Side-chain variants of a nanobody designed against DsrE

The target is the DsrE protein from Aquificota: MKLLILMASNPYSADFNTMVKFAKAGIKRNDKVSIFFMANGTYCLNHDKVKELAEEGVKLYYCAHNAEERKINPPSYAESSSMYGLSKLIVEADKVINLS

The starting nanobody, numbered sequentially rather than by an antibody scheme, is: QVQLVESGGGLVQPGGSLRLSCAASGFTFSSSSVLRMGWFRQAPGQGLEAVAAIRLKLDATYYADSVKGRFTISRDNSKNTLYLQMNSLRAEDTAVYYCAAALRAGYSVWELYDYWGQGTLVTVSS

Predicted starting complex, target first:
Amino acid sequence: MKLLILMASNPYSADFNTMVKFAKAGIKRNDKVSIFFMANGTYCLNHDKVKELAEEGVKLYYCAHNAEERKINPPSYAESSSMYGLSKLIVEADKVINLS
Amino acid sequence: QVQLVESGGGLVQPGGSLRLSCAASGFTFSSSSVLRMGWFRQAPGQGLEAVAAIRLKLDATYYADSVKGRFTISRDNSKNTLYLQMNSLRAEDTAVYYCAAALRAGYSVWELYDYWGQGTLVTVSS
């Protein structure tokens, strides 16, 4: 199953813990898990918990424009994308979870 | 530097049980350098088949459909040893069993295994 998580909330939000829990549940099911970070969610990119998800095979994407607006130095384990690129991920996903 | 040594293979009758061990050296199970460990097998004249795997940090286990409910993967961190408990053995379980370790992330639990043991032969025959 392809699971896509949309993350628009900052790393101090309750959504952050929810994001981590959903991603780990997907990994435990051997799902193909992806997270797309946008808006204030781009502040999560460099968090240690997010790096750990990448190490477990979660594919991480972010809106480049949103990260540039926030002066975020994107980590090497996340792939630069756009809101346009997000539409392609949504079409291919079996399930989409929106955290905003 | 990672070394994996399997043991515990042998001849067993159908319906019997066997426990395989994989002694690991060059890393510890509590370290972050090895992400996953697994058991694979190759029957005579067949390709390599995934059997069971564990994600060490999450302590999550995975099984091939053909072995679910019969085989159990486990580990003992104090002995740095991975186990495969094989119950209700069948003739089709006859194979060389390999222990493997993955240092790289994969999109699936079954891919990108970097280190392999020499294998241990399991024969299930009446």

All structures and effects on binding described here are computed predictions, not measurements.

In silico, the affinity of the Ala60Gln design declines relative to the starting nanobody, which serves as the parent sequence until a better design replaces it. Ala60, in the binder's CDR2 loop, only grazes target Lys28. The glutamine variant cannot be placed reliably on the target, so its contacts offer no explanation for the decline.

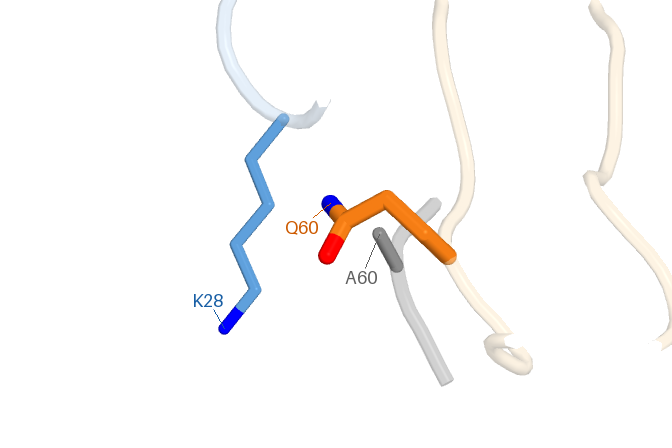
Ala60Gln near target Lys28, with the old side chain in gray, the new one in orange and the target in blue. Each close-up shows one of several predicted models, with close polar atoms joined by dashes; only those that persist from model to model count as bonds in the text.

Predicted binding after Tyr62Met, also in CDR2, deteriorates. The tyrosine hydrogen-bonds to the backbone of target Ile27 and rests against target Lys28 and Asn30. Methionine has neither the hydroxyl nor the flat ring, which may explain the loss, although its own position is uncertain.

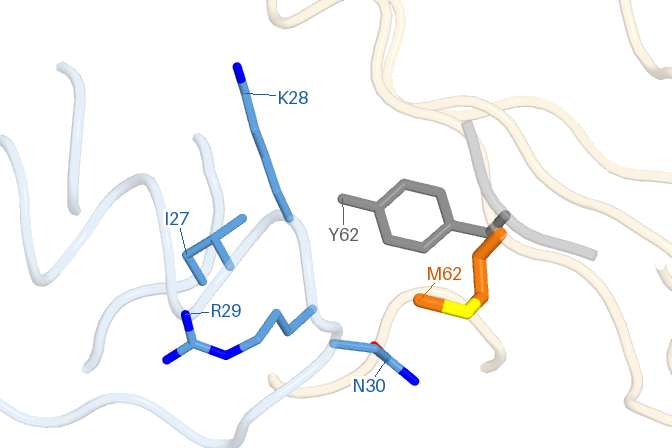
Tyr62Met with target Ile27, Lys28, Arg29 and Asn30.

Introduced together, Leu58Arg + Val109Ser compromise the computed affinity. Leu58 in CDR2 lies against target Lys24, Ile27 and Glu56, while Val109 in CDR3 meets target Asn30 through packing and a backbone hydrogen bond. The design has no dependable binding geometry. Both swaps replace a hydrophobic side chain with a polar one, and either could be responsible.

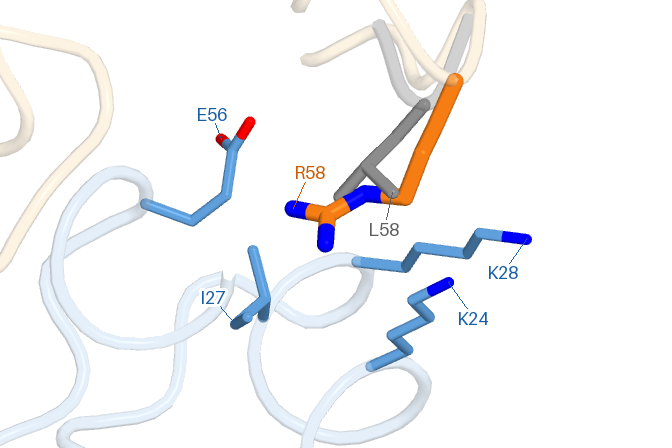
Leu58Arg, overlaid on the parent pose, with target Lys24, Ile27, Lys28 and Glu56.

The next swap, Tyr107Val in CDR3, is predicted to hurt binding. The tyrosine lies against target Lys32 and Lys59 and hydrogen-bonds to target Ser34, all on strands. Valine's placement is unresolved, but it is probably too short to cover the hydrocarbon portions of both lysines as a ring can.

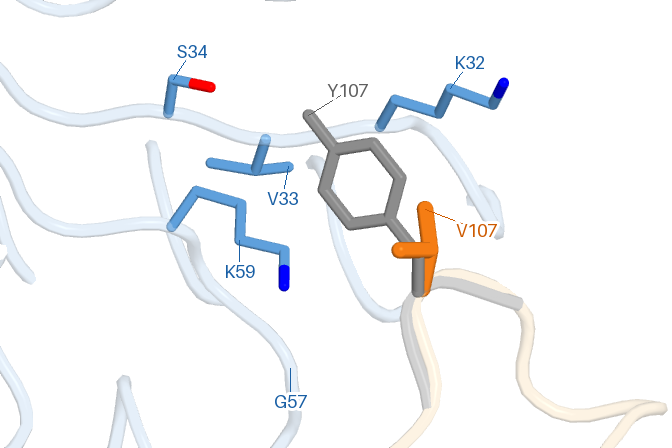
Tyr107Val with target Lys32, Ser34 and Lys59.

The modelled affinity of Lys57Asn + Tyr107Phe falls below that of the parent sequence, and no reliable complex emerges. Asparagine lacks the charge with which Lys57, in CDR2, forms a salt bridge to target Glu55. Phenylalanine keeps the ring at 107 but lacks the hydroxyl for bonding to target Ser34. The two effects cannot be separated here.

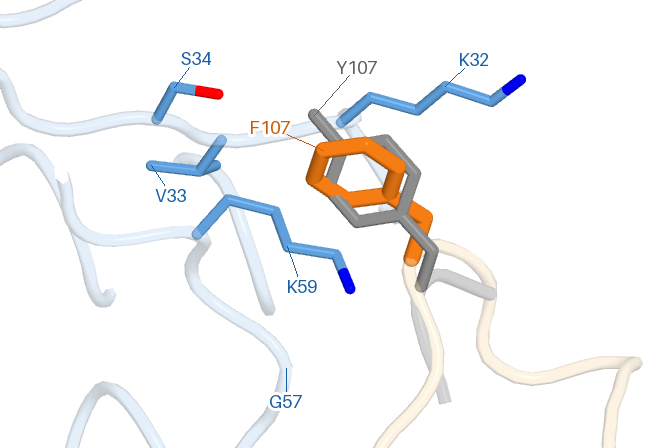
Tyr107Phe with target Lys32, Ser34 and Lys59.

After Arg55Pro + Gly106Ser, binding is expected to weaken. Arg55 in CDR2 contacts target Ile27 and holds target Glu56 by both a salt bridge and a hydrogen bond to its backbone. Gly106 in CDR3 merely brushes target Glu56 and Gly57. Proline cannot supply arginine's polar interactions, and either swap might reshape its loop, but the model leaves the bound arrangement unsettled.

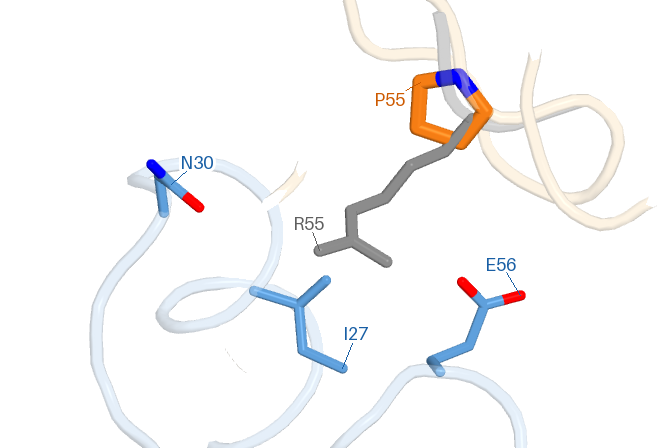
Arg55Pro, overlaid on the parent pose, with target Ile27, Asn30 and Glu56.

Placed in the binder, Tyr107Lys lowers the predicted affinity. It removes the aromatic ring and brings a positive charge to a site flanked by target Lys32 and Lys59. Lost packing and repulsion are both plausible, though there is no trustworthy structure of the variant to check them against.

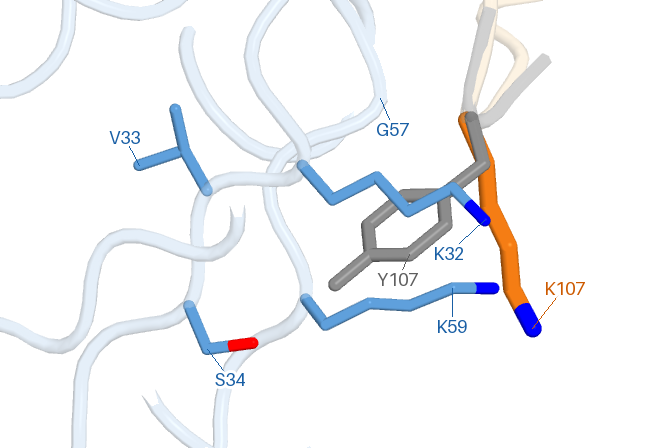
Tyr107Lys, overlaid on the parent pose, with target Lys32, Ser34 and Lys59.

At the same position, Tyr107Trp is predicted to help binding. Tryptophan gives up the hydrogen bond to target Ser34, but keeps the contacts with target Lys32 and Lys59 and adds one with Val33. Read alongside the valine and lysine designs, this suggests that the strands reward a broad aromatic surface. The design becomes the parent sequence.

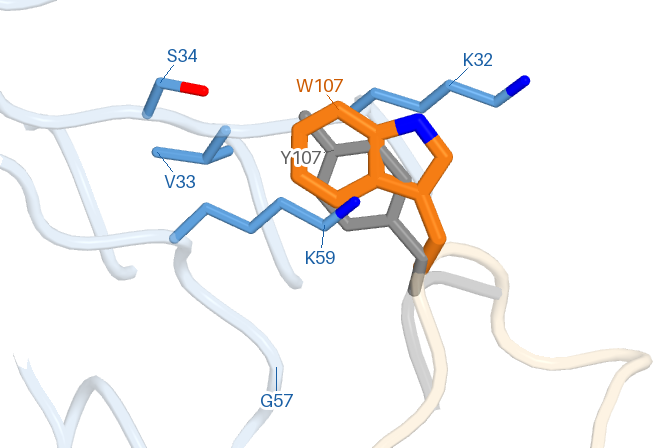
Tyr107Trp with target Lys32, Val33, Ser34 and Lys59.

In silico, the affinity of Leu58Tyr + Val109Glu drops far below that of the new parent sequence. A bulky ring replaces the leucine beside target Glu56, and a carboxylate replaces the valine against target Asn30. Crowding at the first site or partial burial of charge at the second could be costly, but the complex is too uncertain to say which.

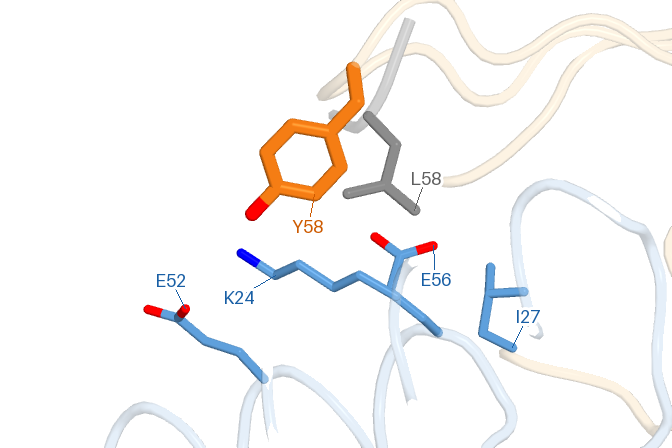
Leu58Tyr, overlaid on the parent pose, with target Lys24, Ile27, Glu52 and Glu56.

Computed binding after Ser108Thr, in CDR3, improves. Serine makes only glancing contact with target Asn30, whereas threonine settles against target Lys32. Its extra methyl group probably extends the surface that neighbouring Trp107 already presents to that lysine. Thr108 joins Trp107 in the parent sequence.

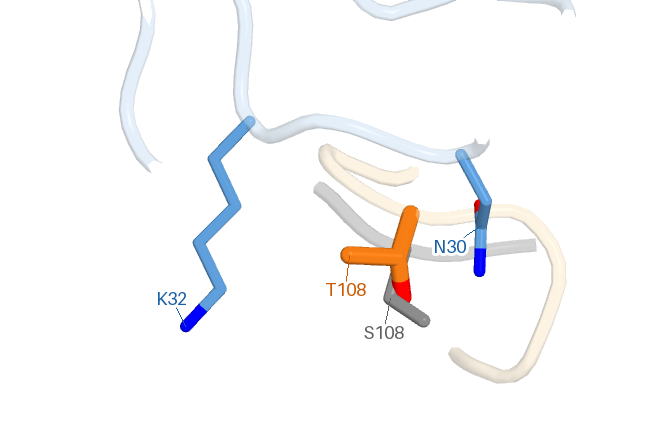
Ser108Thr with target Asn30 and Lys32.

Introduced into this background, the reversion Trp107Tyr greatly reduces the predicted affinity. In the parent sequence, tryptophan now contacts target Lys2, Lys32, Val33 and Lys59 and hydrogen-bonds to the Val33 backbone. Tyrosine recovers the bond to target Ser34 but loses both Lys2 and the backbone bond, apparently a poor exchange. Trp107 is retained.

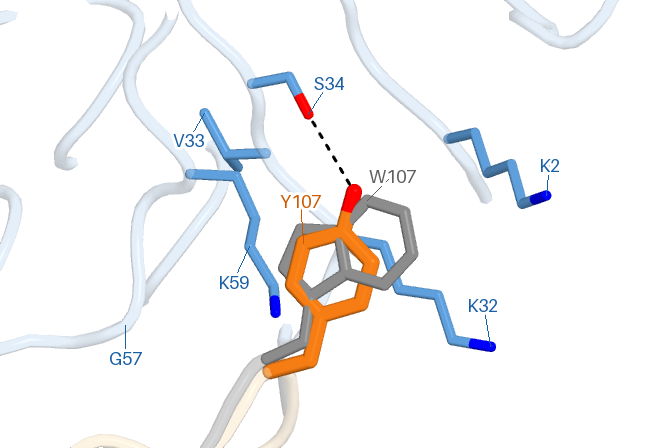
Trp107Tyr with target Lys2, Lys32, Val33, Ser34 and Lys59.

Back in CDR2, Leu58Glu is expected to hurt binding severely. The leucine's one steady partner at this stage is target Glu56, so the swap would set two negative charges side by side. Repulsion is a reasonable inference, although the model does not establish where the glutamate ends up.

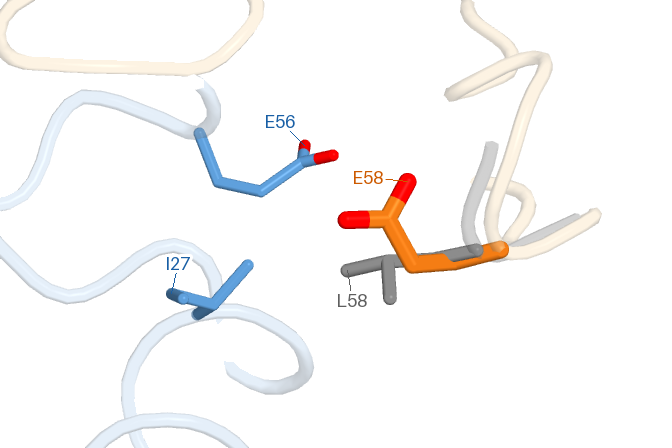
Leu58Glu, overlaid on the parent pose, with target Ile27 and Glu56.

The modelled affinity of Ala60Ile + Ala105Pro rises above that of the parent sequence. Ala60 has no consistent partner, whereas isoleucine reaches target Lys28, whose hydrocarbon stem may suit it better than it suited glutamine. In CDR3, proline keeps alanine's contact with target Glu55 and may stiffen the loop. Neither swap is tested alone, so the gain belongs to the pair, and both are carried forward.

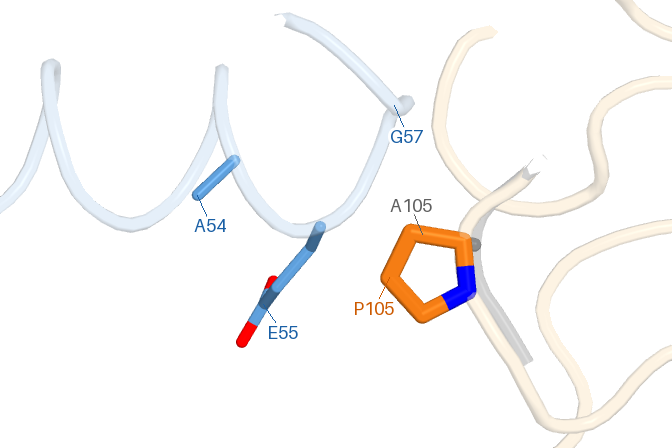
Ala105Pro with target Ala54, Glu55 and Gly57.

Predicted binding after Val109Thr deteriorates sharply. Threonine is nearly the same shape as valine and preserves both the backbone hydrogen bond and the packing with target Asn30, so the contacts do not explain the result. A preference for a nonpolar side chain is possible, and would fit the paired swaps that put serine or glutamate here.

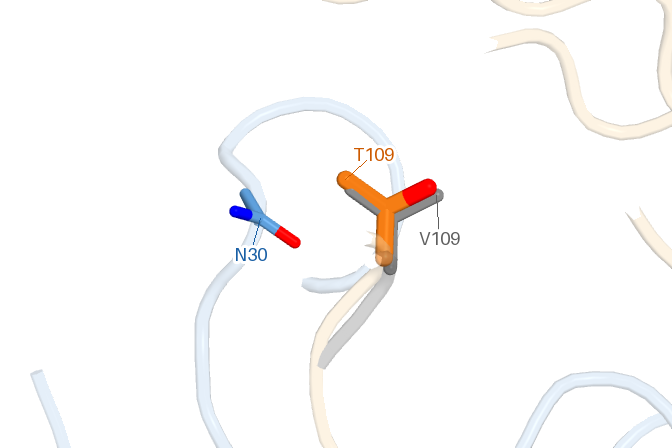
Val109Thr with target Asn30.

Made in the binder that now carries Ile60 and Pro105, Trp107Tyr gives a much lower computed affinity. As before, tyrosine touches target Lys32, Val33 and Lys59 and bonds to Ser34, but forfeits Lys2 and the bond to the Val33 backbone. The preference for tryptophan thus holds across the backgrounds examined.

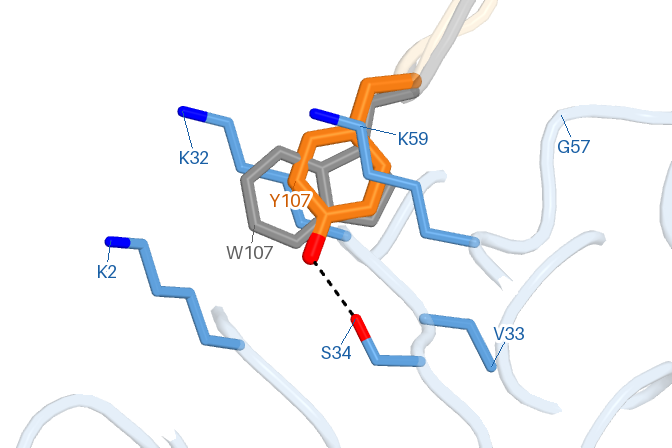
Trp107Tyr beside target Lys2, Lys32, Val33, Ser34 and Lys59.

The swap Leu58Ile leaves predicted binding about the same. Isoleucine rests on target Glu56 as leucine does, and binder Leu35 in CDR1 picks up a contact with target Glu55 without evident benefit. Position 58 appears to accept an aliphatic side chain of this size with either branching pattern. The parent sequence keeps leucine.

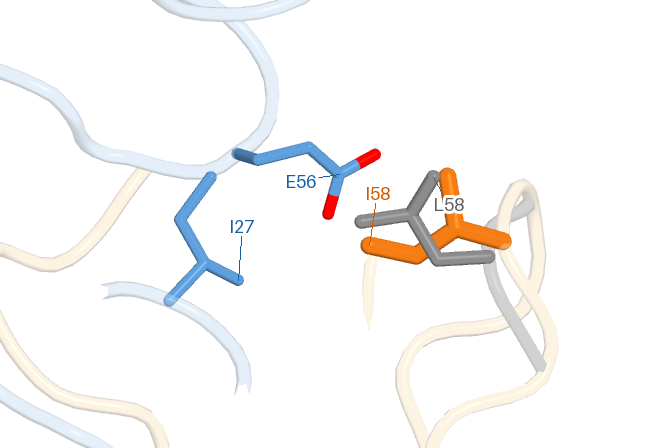
Leu58Ile with target Ile27 and Glu56.

In silico, the affinity of Gly106Glu declines steeply relative to the parent sequence, and the variant has no well-defined placement. Glycine's faint contacts with target Glu56 and Gly57 hardly account for so large an effect. CDR3 may need glycine's small size or backbone freedom here, and a carboxylate near target Glu56 could add repulsion.

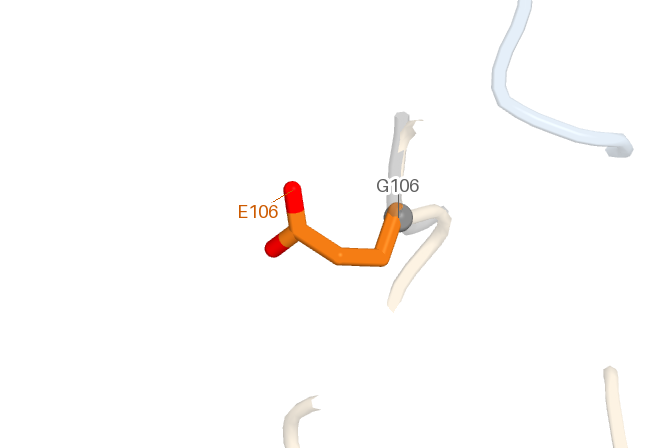
Gly106Glu, with no target residue near enough to be drawn.

After Trp107Asn, binding is expected to be far weaker. Asparagine still reaches target Lys32 and Lys59 and forms a hydrogen bond to the backbone of target Gly57, but it loses Lys2 and both interactions with Val33. As with tyrosine, an alternative hydrogen bond seems unable to make up for the fit of the larger ring system.

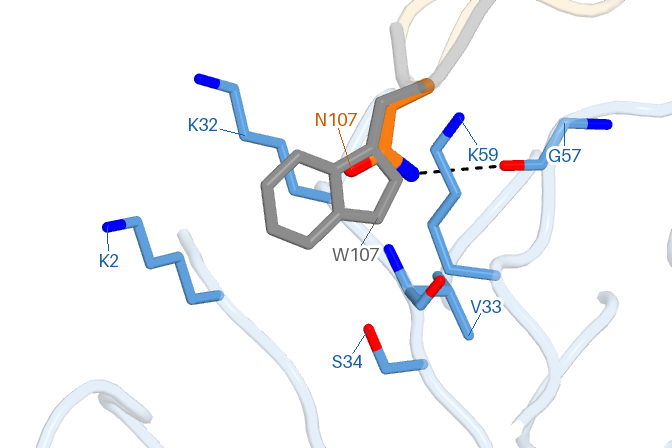
Trp107Asn with target Lys2, Lys32, Val33, Gly57 and Lys59.

The best design overall carries Ala60Ile + Ala105Pro + Tyr107Trp + Ser108Thr. Its interface is modelled with confidence, and its predicted binding is far better than that of the starting nanobody. Its sequence is: QVQLVESGGGLVQPGGSLRLSCAASGFTFSSSSVLRMGWFRQAPGQGLEAVAAIRLKLDITYYADSVKGRFTISRDNSKNTLYLQMNSLRAEDTAVYYCAAALRPGWTVWELYDYWGQGTLVTVSS

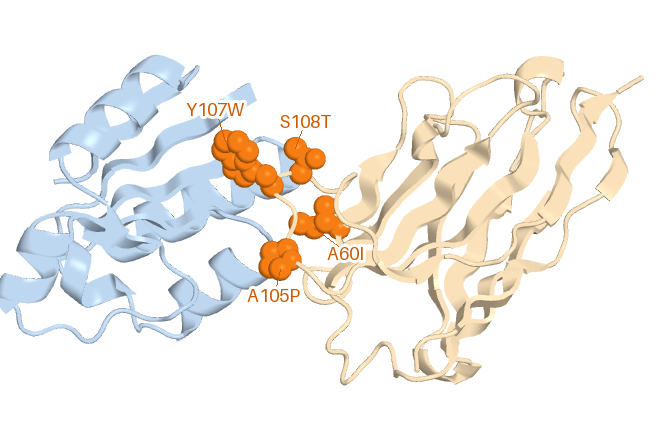
The final complex, with the target in pale blue, the binder in pale orange and the side chains that differ from the start as orange spheres.

Taken together, the predictions favor a binder that engages DsrE through CDR2 and CDR3. The clearest preference is for tryptophan at binder position 107, where it covers target Lys2, Lys32, Val33 and Lys59 and bonds to the Val33 backbone. Beside it, threonine is favored at 108, against target Lys32, and valine at 109, against target Asn30, with glycine kept at 106. Ile60 and Pro105, which meet target Lys28 and Glu55 respectively, are favored as a pair. Although this surface is rich in charged residues, the swaps that improve predicted binding all add nonpolar bulk and no charge.

In CDR2, position 58 is best served by leucine or isoleucine against target Glu56, and position 62 by a tyrosine bonded to the backbone of target Ile27. Binder Arg55 and Lys57 form salt bridges with target Glu56 and Glu55 and appear worth keeping, though each is changed only alongside another swap. The predictions argue against glutamate at 58 or 106, smaller or positively charged residues at 107, glutamine at 60, methionine at 62, and even a modest gain in polarity at 109.